A site that mixes small hydrophobic patches with histidines, threonines and charged side chains asks a binder to cover nonpolar surface without leaving buried polar groups unpaired. That was the problem for an antibody Fv directed at a mostly helical face of an ABM domain-containing protein from a Chloroflexota bacterium.

Target sequence: MAIARQTVVRHLPGAAKKVEDVLDRLEAHYATFPGYMFGFRYQPTDDAGEMGRIALWRSLADADHAAQQTHTIALRAELNSLIHEKHIERVLEIRGKPQKLLGL

Starting Fv: VH: EVQLVQSGPEVKKPGASIKVSCRASGYTSTLAFDTWVRQAPGQGLEWMGWIAPEYGITNSAQKFQGRVTMTTDTSTSTAYMEVRSLRSDDTAVYYCARLEIDFGSGSWFYYWGQGTLVTVSS VL: DIVMTQSPLSLPVTLGQPASISCRSSRGLLHSYGSSYFNWFQQRPGQSPRRLIHNVSKRDSGVPDRFSGSGSRTDFTLKISRVEAEDVGVYYCMQDLQTPQTFGQGTKVEIK

This is the structural model for those sequences.
Amino acid sequence: MAIARQTVVRHLPGAAKKVEDVLDRLEAHYATFPGYMFGFRYQPTDDAGEMGRIALWRSLADADHAAQQTHTIALRAELNSLIHEKHIERVLEIRGKPQKLLGL
Amino acid sequence: EVQLVQSGPEVKKPGASIKVSCRASGYTSTLAFDTWVRQAPGQGLEWMGWIAPEYGITNSAQKFQGRVTMTTDTSTSTAYMEVRSLRSDDTAVYYCARLEIDFGSGSWFYYWGQGTLVTVSS
Amino acid sequence: DIVMTQSPLSLPVTLGQPASISCRSSRGLLHSYGSSYFNWFQQRPGQSPRRLIHNVSKRDSGVPDRFSGSGSRTDFTLKISRVEAEDVGVYYCMQDLQTPQTFGQGTKVEIK
Repeated sequence: MAIARQTVVRHLPGAAKKVEDVLDRLEAHYATFPGYMFGFRYQPTDDAGEMGRIALWRSLADADHAAQQTHTIALRAELNSLIHEKHIERVLEIRGKPQKLLGL
Repeated sequence: EVQLVQSGPEVKKPGASIKVSCRASGYTSTLAFDTWVRQAPGQGLEWMGWIAPEYGITNSAQKFQGRVTMTTDTSTSTAYMEVRSLRSDDTAVYYCARLEIDFGSGSWFYYWGQGTLVTVSS
Repeated sequence: DIVMTQSPLSLPVTLGQPASISCRSSRGLLHSYGSSYFNWFQQRPGQSPRRLIHNVSKRDSGVPDRFSGSGSRTDFTLKISRVEAEDVGVYYCMQDLQTPQTFGQGTKVEIK
């Protein structure tokens, strides 16, 4: 069953670009693993202090396999050194039927 | 600089267990992975697993799951690796290796213990 | 498991001459953001291993510049431009993309 995985952070003052870099490295790292479908980094339009990422995986097991790797743990630890509190992780069950997907 | 000192060589019978220690000097507050690698006589290197002491998280090769336990004692800066139900083909030099990650420089540093010869014979 | 295949397994060399060791991985070890999961280790006779090269081509501190690494997605090469007596030993490639981390079989370098 496909799932979405979300990471939400609030960066320390002056750390925005470093957090962006860590999140982008984390996404590229995840993209090397079986079951990764796609993902992107985002910024809320009304909150300059928050950043996040969302990625789709073919299964929770595939996402969990990637999450347990050495480089994943290292990247998450680096991320936690740049933010106010620990990052928030959510696993989202995809409900309903997708109506359209971007053709990008 | 980090130095790793391992416990001395051991001779064991099949079915016994062995616990190898690895004490670090110069322990830091950065992320570290205490890794265990073994080498049978005349053979190559075989990764066994690691423990991340700060998080208490472990990861090990499937062939060792169920009979290898890796632990750490942060108060003494010592990592431990135990192999249970020893077989003759567990005869090897067992290395601890610490991978330290310095977030400031982004550098990954390996430090190796001197190795511990474990001989399993009937 | 990711299989790392080295060649040659035995490499007799003449002092002062170049040496080259190849390693092939069973899957890609690079990604688009510039990170890689490929490493070279050296084990001199009677010693613990040490890392020579990380990230395909980056020499570790204290490693002489006669050692160089190169490679692409699955095919990697370690070169020693001029072999010295201290270079005798066994060389291992290693991937740390996913667990179990795996080494190649080793290439024994010795002076002929």

All structures and outcomes here were computed, and none was confirmed by experiment. Residues are numbered sequentially along each chain, not by an antibody scheme.

The first design combined heavy-chain I57S with light-chain L30W/D96K/L97F and was a far poorer predicted binder than the start. Light-chain D96 had hydrogen-bonded to target H71, and light-chain L97 had rested against target F33, while the other two positions made little contact. No reliable pose emerged. Replacing a carboxylate with lysine beside a histidine was a plausible cause, but it was not tested separately.

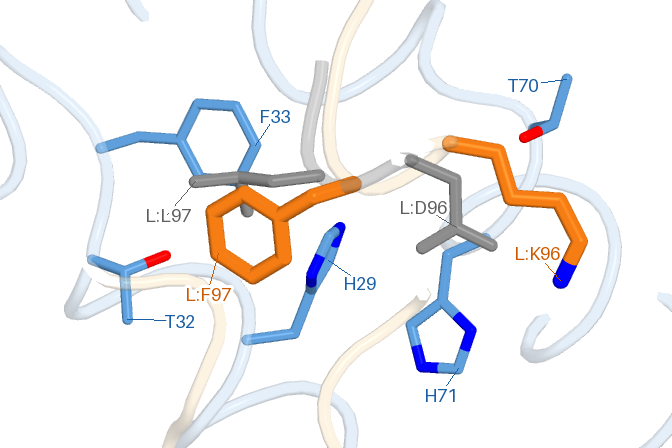
Light-chain D96K/L97F near target H29, F33 and H71, with old side chains gray, new ones orange and target residues blue. Only one of the repeated predictions is pictured each time, with dashes for its possible hydrogen bonds; some don't hold up in repeat predictions, and the text doesn't count them.

Light-chain Q101H, made alone on the starting Fv, was predicted to boost binding. The glutamine had hydrogen-bonded to target T70. Histidine preserved that bond and also set its ring against the threonine, so the gain probably came from a closer fit at no cost in polar pairing. This became the best design so far.

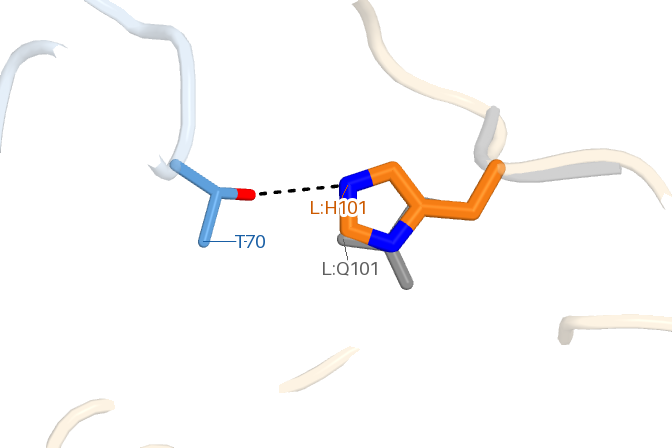
Light-chain Q101H beside target T70.

With light-chain Y37F/T99N added, computed binding went down. Phenylalanine still touched target H71 but lacked the hydroxyl that had bonded to target H29. Asparagine kept the main-chain bond to target Q69 and added bonds to target T70 and the Q68 backbone. Those gains may have been outweighed by losing the partner for H29, although heavy-chain F103 also lost contact with target S81.

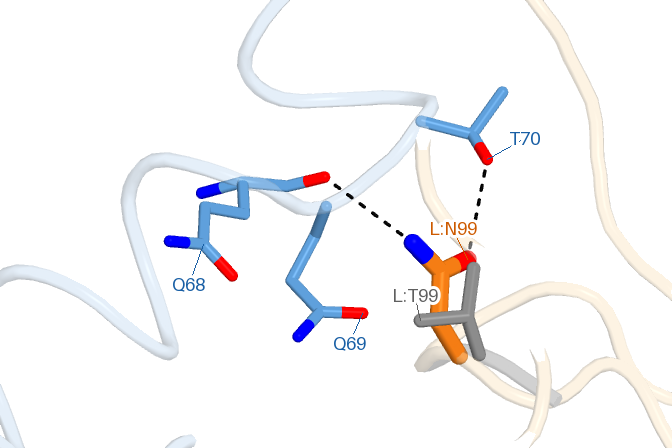
Light-chain T99N with target Q68, Q69 and T70.

Heavy-chain I57K with light-chain H31N gave a better predicted binder. The lysine lay against target I73, where isoleucine had made no lasting contact, perhaps because its long hydrocarbon stem reached farther. The asparagine stayed on target A28 but gave up the histidine's contact with target T32. Either mutation could have been responsible, and both were carried forward.

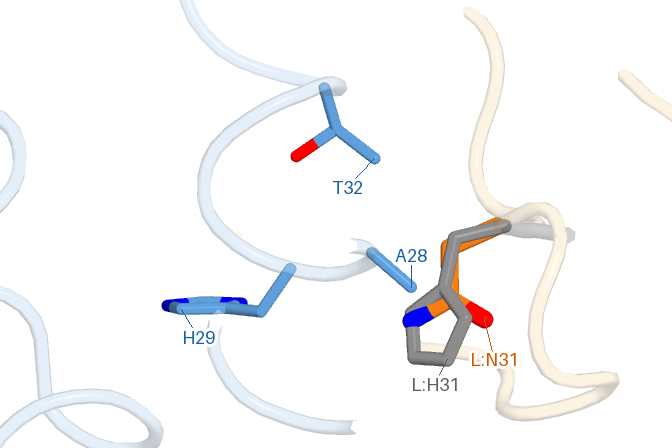
Light-chain H31N near target A28, H29 and T32.

Light-chain Y33A/Y37K/D96L/H101Y was predicted to bind far more weakly than the best design so far. The original side chains had hydrogen-bonded to target D21, H29, H71 and T70, respectively. The variant could not be placed with confidence, which was consistent with disrupting much of the polar network at once.

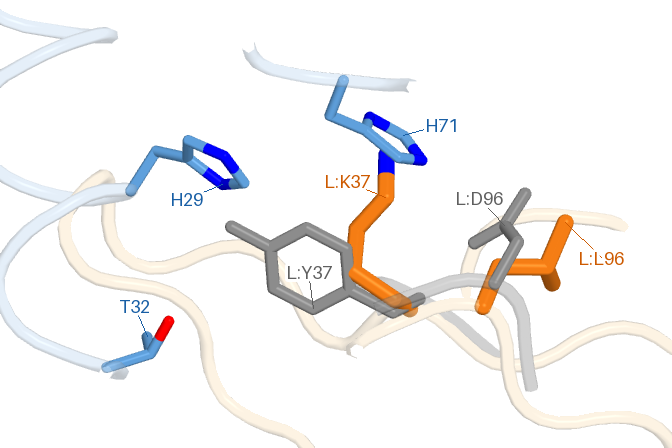
Light-chain Y37K/D96L, overlaid on the earlier pose, with target H29, T32 and H71.

Heavy-chain Y55D with light-chain N31D/S36G/T99N left computed binding about the same. Heavy-chain position 55 lost its contact with target A77, while light-chain N99 again bonded to target Q68 and T70. Light-chain D31 remained on target A28, and light-chain position 36 had no stable contact in either form. The changes may have cancelled out or each mattered little, and the set was not kept.

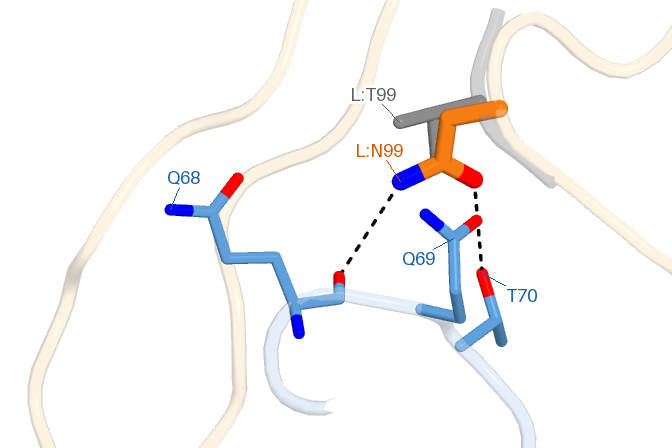
Light-chain T99N alongside target Q68, Q69 and T70.

Heavy-chain F33H with light-chain Y37G/D96E/L97S was expected to be a much weaker binder. Heavy-chain F33 had covered target T70 and I73, light-chain Y37 and D96 had engaged target H29 and H71, and light-chain L97 had met target F33. Without a dependable pose, the loss of hydrophobic bulk and well-placed polar groups was only a likely explanation.

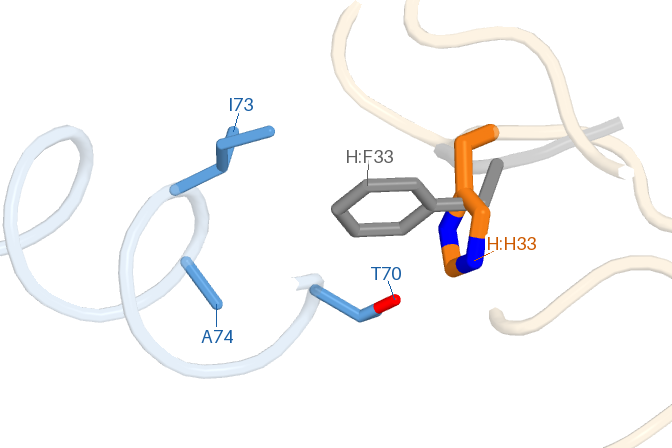
Heavy-chain F33H, overlaid on the earlier pose, with target T70, I73 and A74.

Heavy-chain D102Y with light-chain R27Y/Q98M/T99N was predicted to bind more tightly. Light-chain Y27 retained the arginine's bond to the target T32 backbone and added contact with target P34. Light-chain Q98 had only grazed the target, whereas methionine settled against target F33, P34 and H65. Light-chain N99 added its bond to the target Q68 backbone, and heavy-chain position 102 made no stable contact before or after. An aromatic ring and a flexible nonpolar chain suit a phenylalanine and proline patch, so better coverage there probably helped, though no mutation was isolated. All four were carried forward.

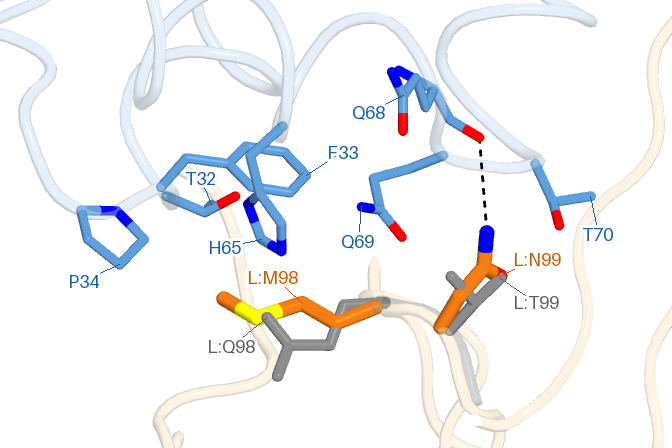
Light-chain Q98M/T99N among target F33, P34, H65, Q68 and Q69.

Light-chain Y37V/L97V was predicted to diminish binding sharply. Valine at 37 lost the tyrosine's contacts with target H29 and H71, and valine at 97 left target T32 and only brushed target F33. Light-chain Y33 also lost its bond to target D21. The valines were probably too short, and the surrounding interface appeared to shift in response.

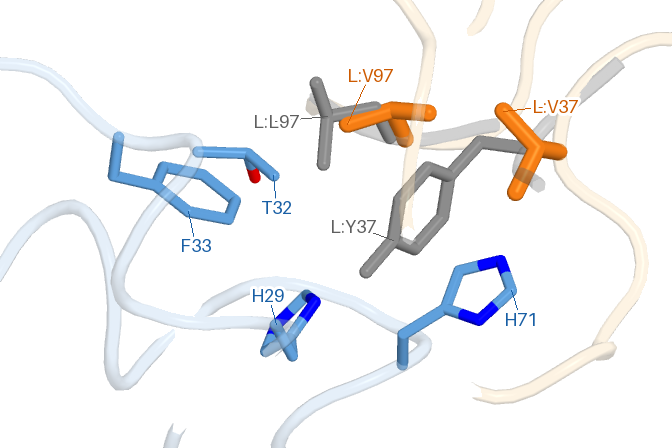
Light-chain Y37V/L97V facing target H29, T32, F33 and H71.

Heavy-chain F103S with light-chain Y37F made a poorer predicted binder. Heavy-chain F103 had spanned target A77, E78 and S81, while serine offered just a hydrogen bond to S81. Light-chain F37 touched both target H29 and H71 but could not bond to H29. Both designs containing Y37F had thus fallen back, suggesting that the hydroxyl mattered, although each carried another mutation.

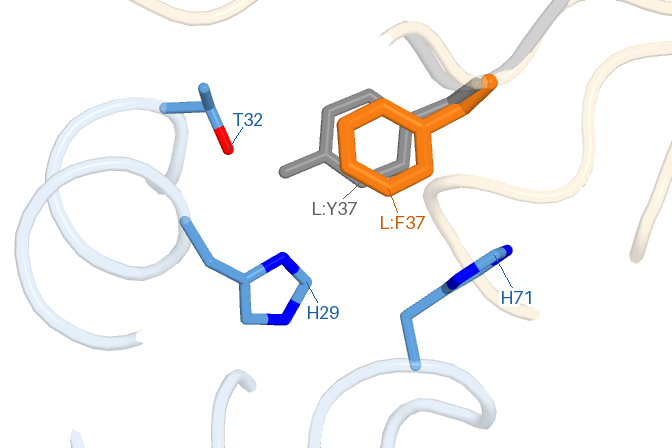
Light-chain Y37F beside target H29, T32 and H71.

With heavy-chain F33N and light-chain Y37R, computed binding went down steeply. The mutations removed one aromatic ring from target T70 and I73 and another from target H29 and H71. No trustworthy pose resulted, so the new contacts were unknown, but a small amide and a flexible cation were probably poor substitutes for those flat surfaces.

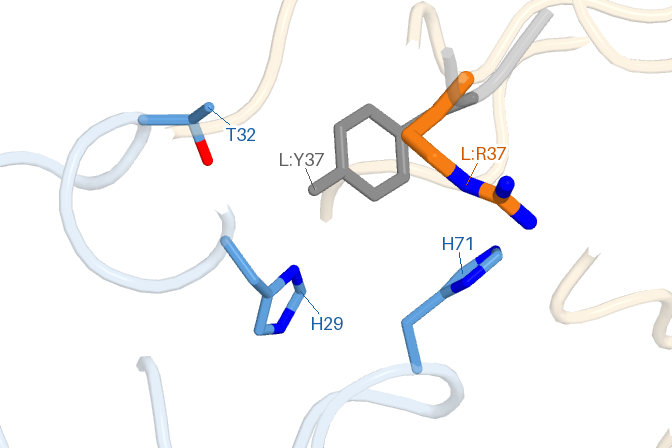
Light-chain Y37R, overlaid on the earlier pose, with target H29, T32 and H71.

Light-chain Y27F alone left predicted binding essentially unchanged. The bond to the target T32 backbone disappeared while the ring stayed on target P34. This hydroxyl therefore seemed dispensable, a reminder that a modelled hydrogen bond need not contribute much. The best design so far kept its tyrosine.

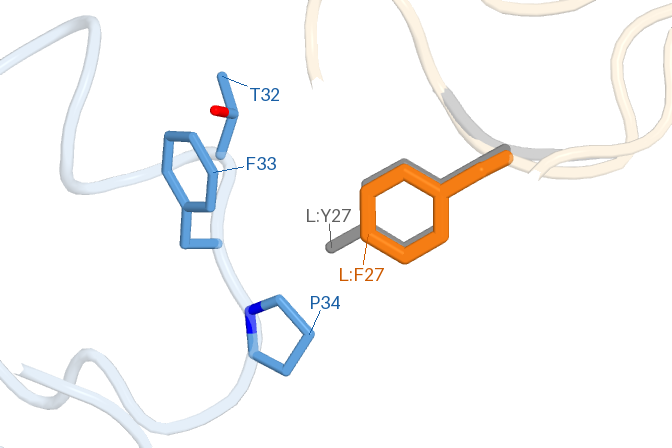
Light-chain Y27F near target T32, F33 and P34.

Light-chain Y37L/M98L was expected to be a far weaker binder. Leucine at 37 reached target H71 but not H29, and leucine at 98 traded target P34 for Q69. The bond from light-chain Y33 to target D21 was lost too. Hydrophobic character alone was apparently insufficient at one or both positions.

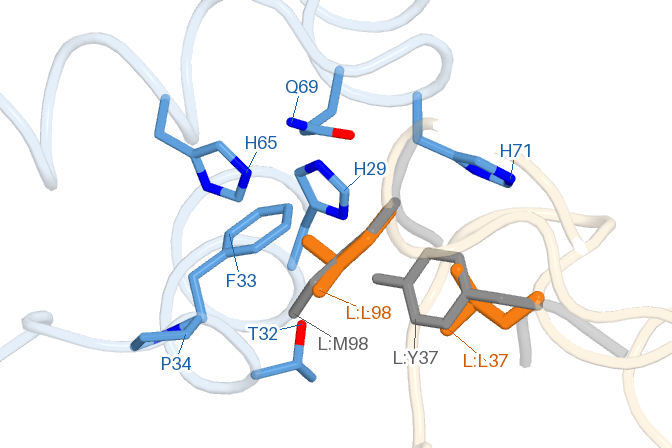
Light-chain Y37L/M98L with target H29, F33, P34, H65 and H71.

Light-chain Y27T/N31Y was predicted to bind more weakly. Threonine lost the contacts with target T32 and P34, and the bulkier tyrosine at 31 did not hold on to target A28. Nearby, light-chain Y33 lost its bond to target D21. Since phenylalanine had been tolerated at 27, losing the ring may have contributed, as may crowding at 31.

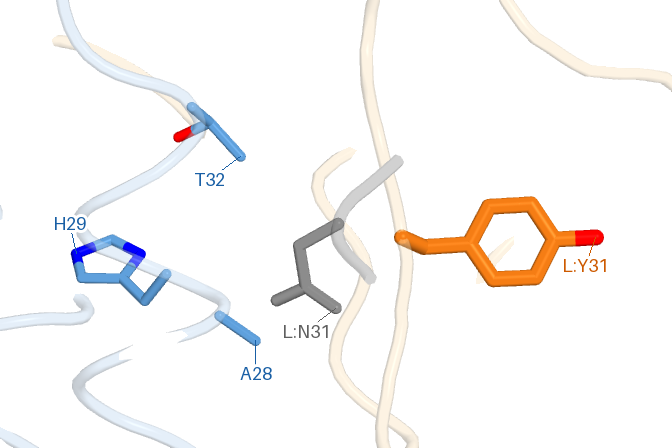
Light-chain N31Y near target A28, H29 and T32.

Heavy-chain L31G/K57R with light-chain Y33T/L97E was a much poorer predicted binder. Glycine gave up target A74, while arginine stayed on target I73. Threonine lost the tyrosine's contacts with target D21, D24 and R25. Glutamate bonded to target T32 but no longer covered target F33. The new polar contacts probably could not make up for so much lost surface.

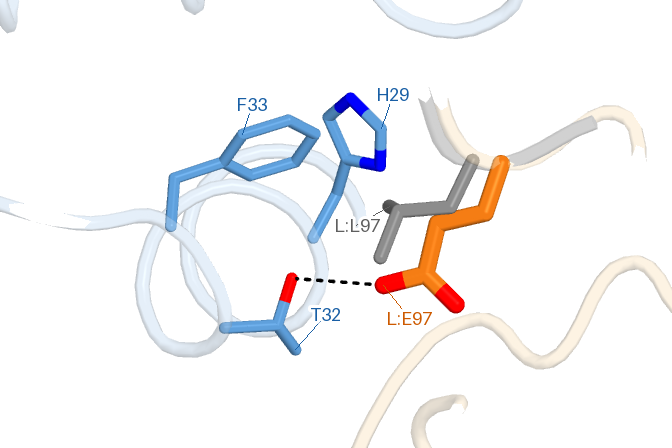
Light-chain L97E beside target H29, T32 and F33.

The best design overall carried heavy-chain I57K/D102Y and light-chain R27Y/H31N/Q98M/T99N/Q101H, and it was predicted to bind far more tightly than the start.

Final Fv: VH: EVQLVQSGPEVKKPGASIKVSCRASGYTSTLAFDTWVRQAPGQGLEWMGWIAPEYGKTNSAQKFQGRVTMTTDTSTSTAYMEVRSLRSDDTAVYYCARLEIYFGSGSWFYYWGQGTLVTVSS VL: DIVMTQSPLSLPVTLGQPASISCRSSYGLLNSYGSSYFNWFQQRPGQSPRRLIHNVSKRDSGVPDRFSGSGSRTDFTLKISRVEAEDVGVYYCMQDLMNPHTFGQGTKVEIK

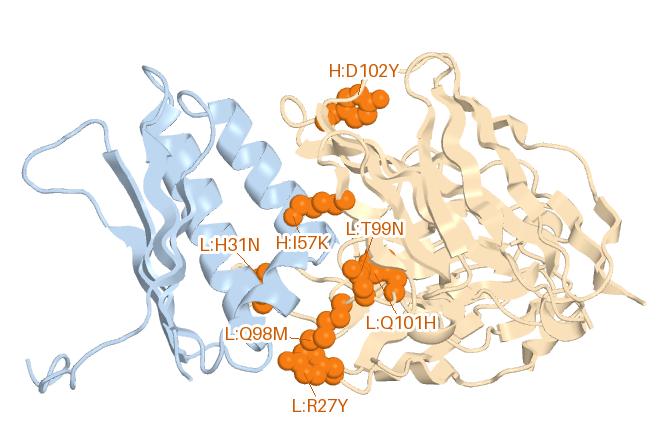
The final complex, with the target pale blue, the binder pale orange and side chains that differ from the start as orange spheres.

The predictions favored hydrogen-bonding side chains that also fitted closely: light-chain Y37 at target H29 and H71, light-chain D96 at target H71, and light-chain H101 at target T70. Only H101 had its benefit isolated. Around target F33 and P34, they favored nonpolar coverage from light-chain L97, M98 and an aromatic ring at 27. Light-chain Y33 paired with target D21, and light-chain N99 with target Q68 and Q69. Heavy-chain L31, F33, K57 and F103, with the unmutated W50 and W108, covered the target helix from T70 to S81.

The predictions disfavored designs that shortened these large contact residues or put a new charge on light-chain 37 or 97. Every design that replaced light-chain Y37, D96 or L97 was a poorer predicted binder. Those mutations always came with others, but the pattern argued for leaving all three in place.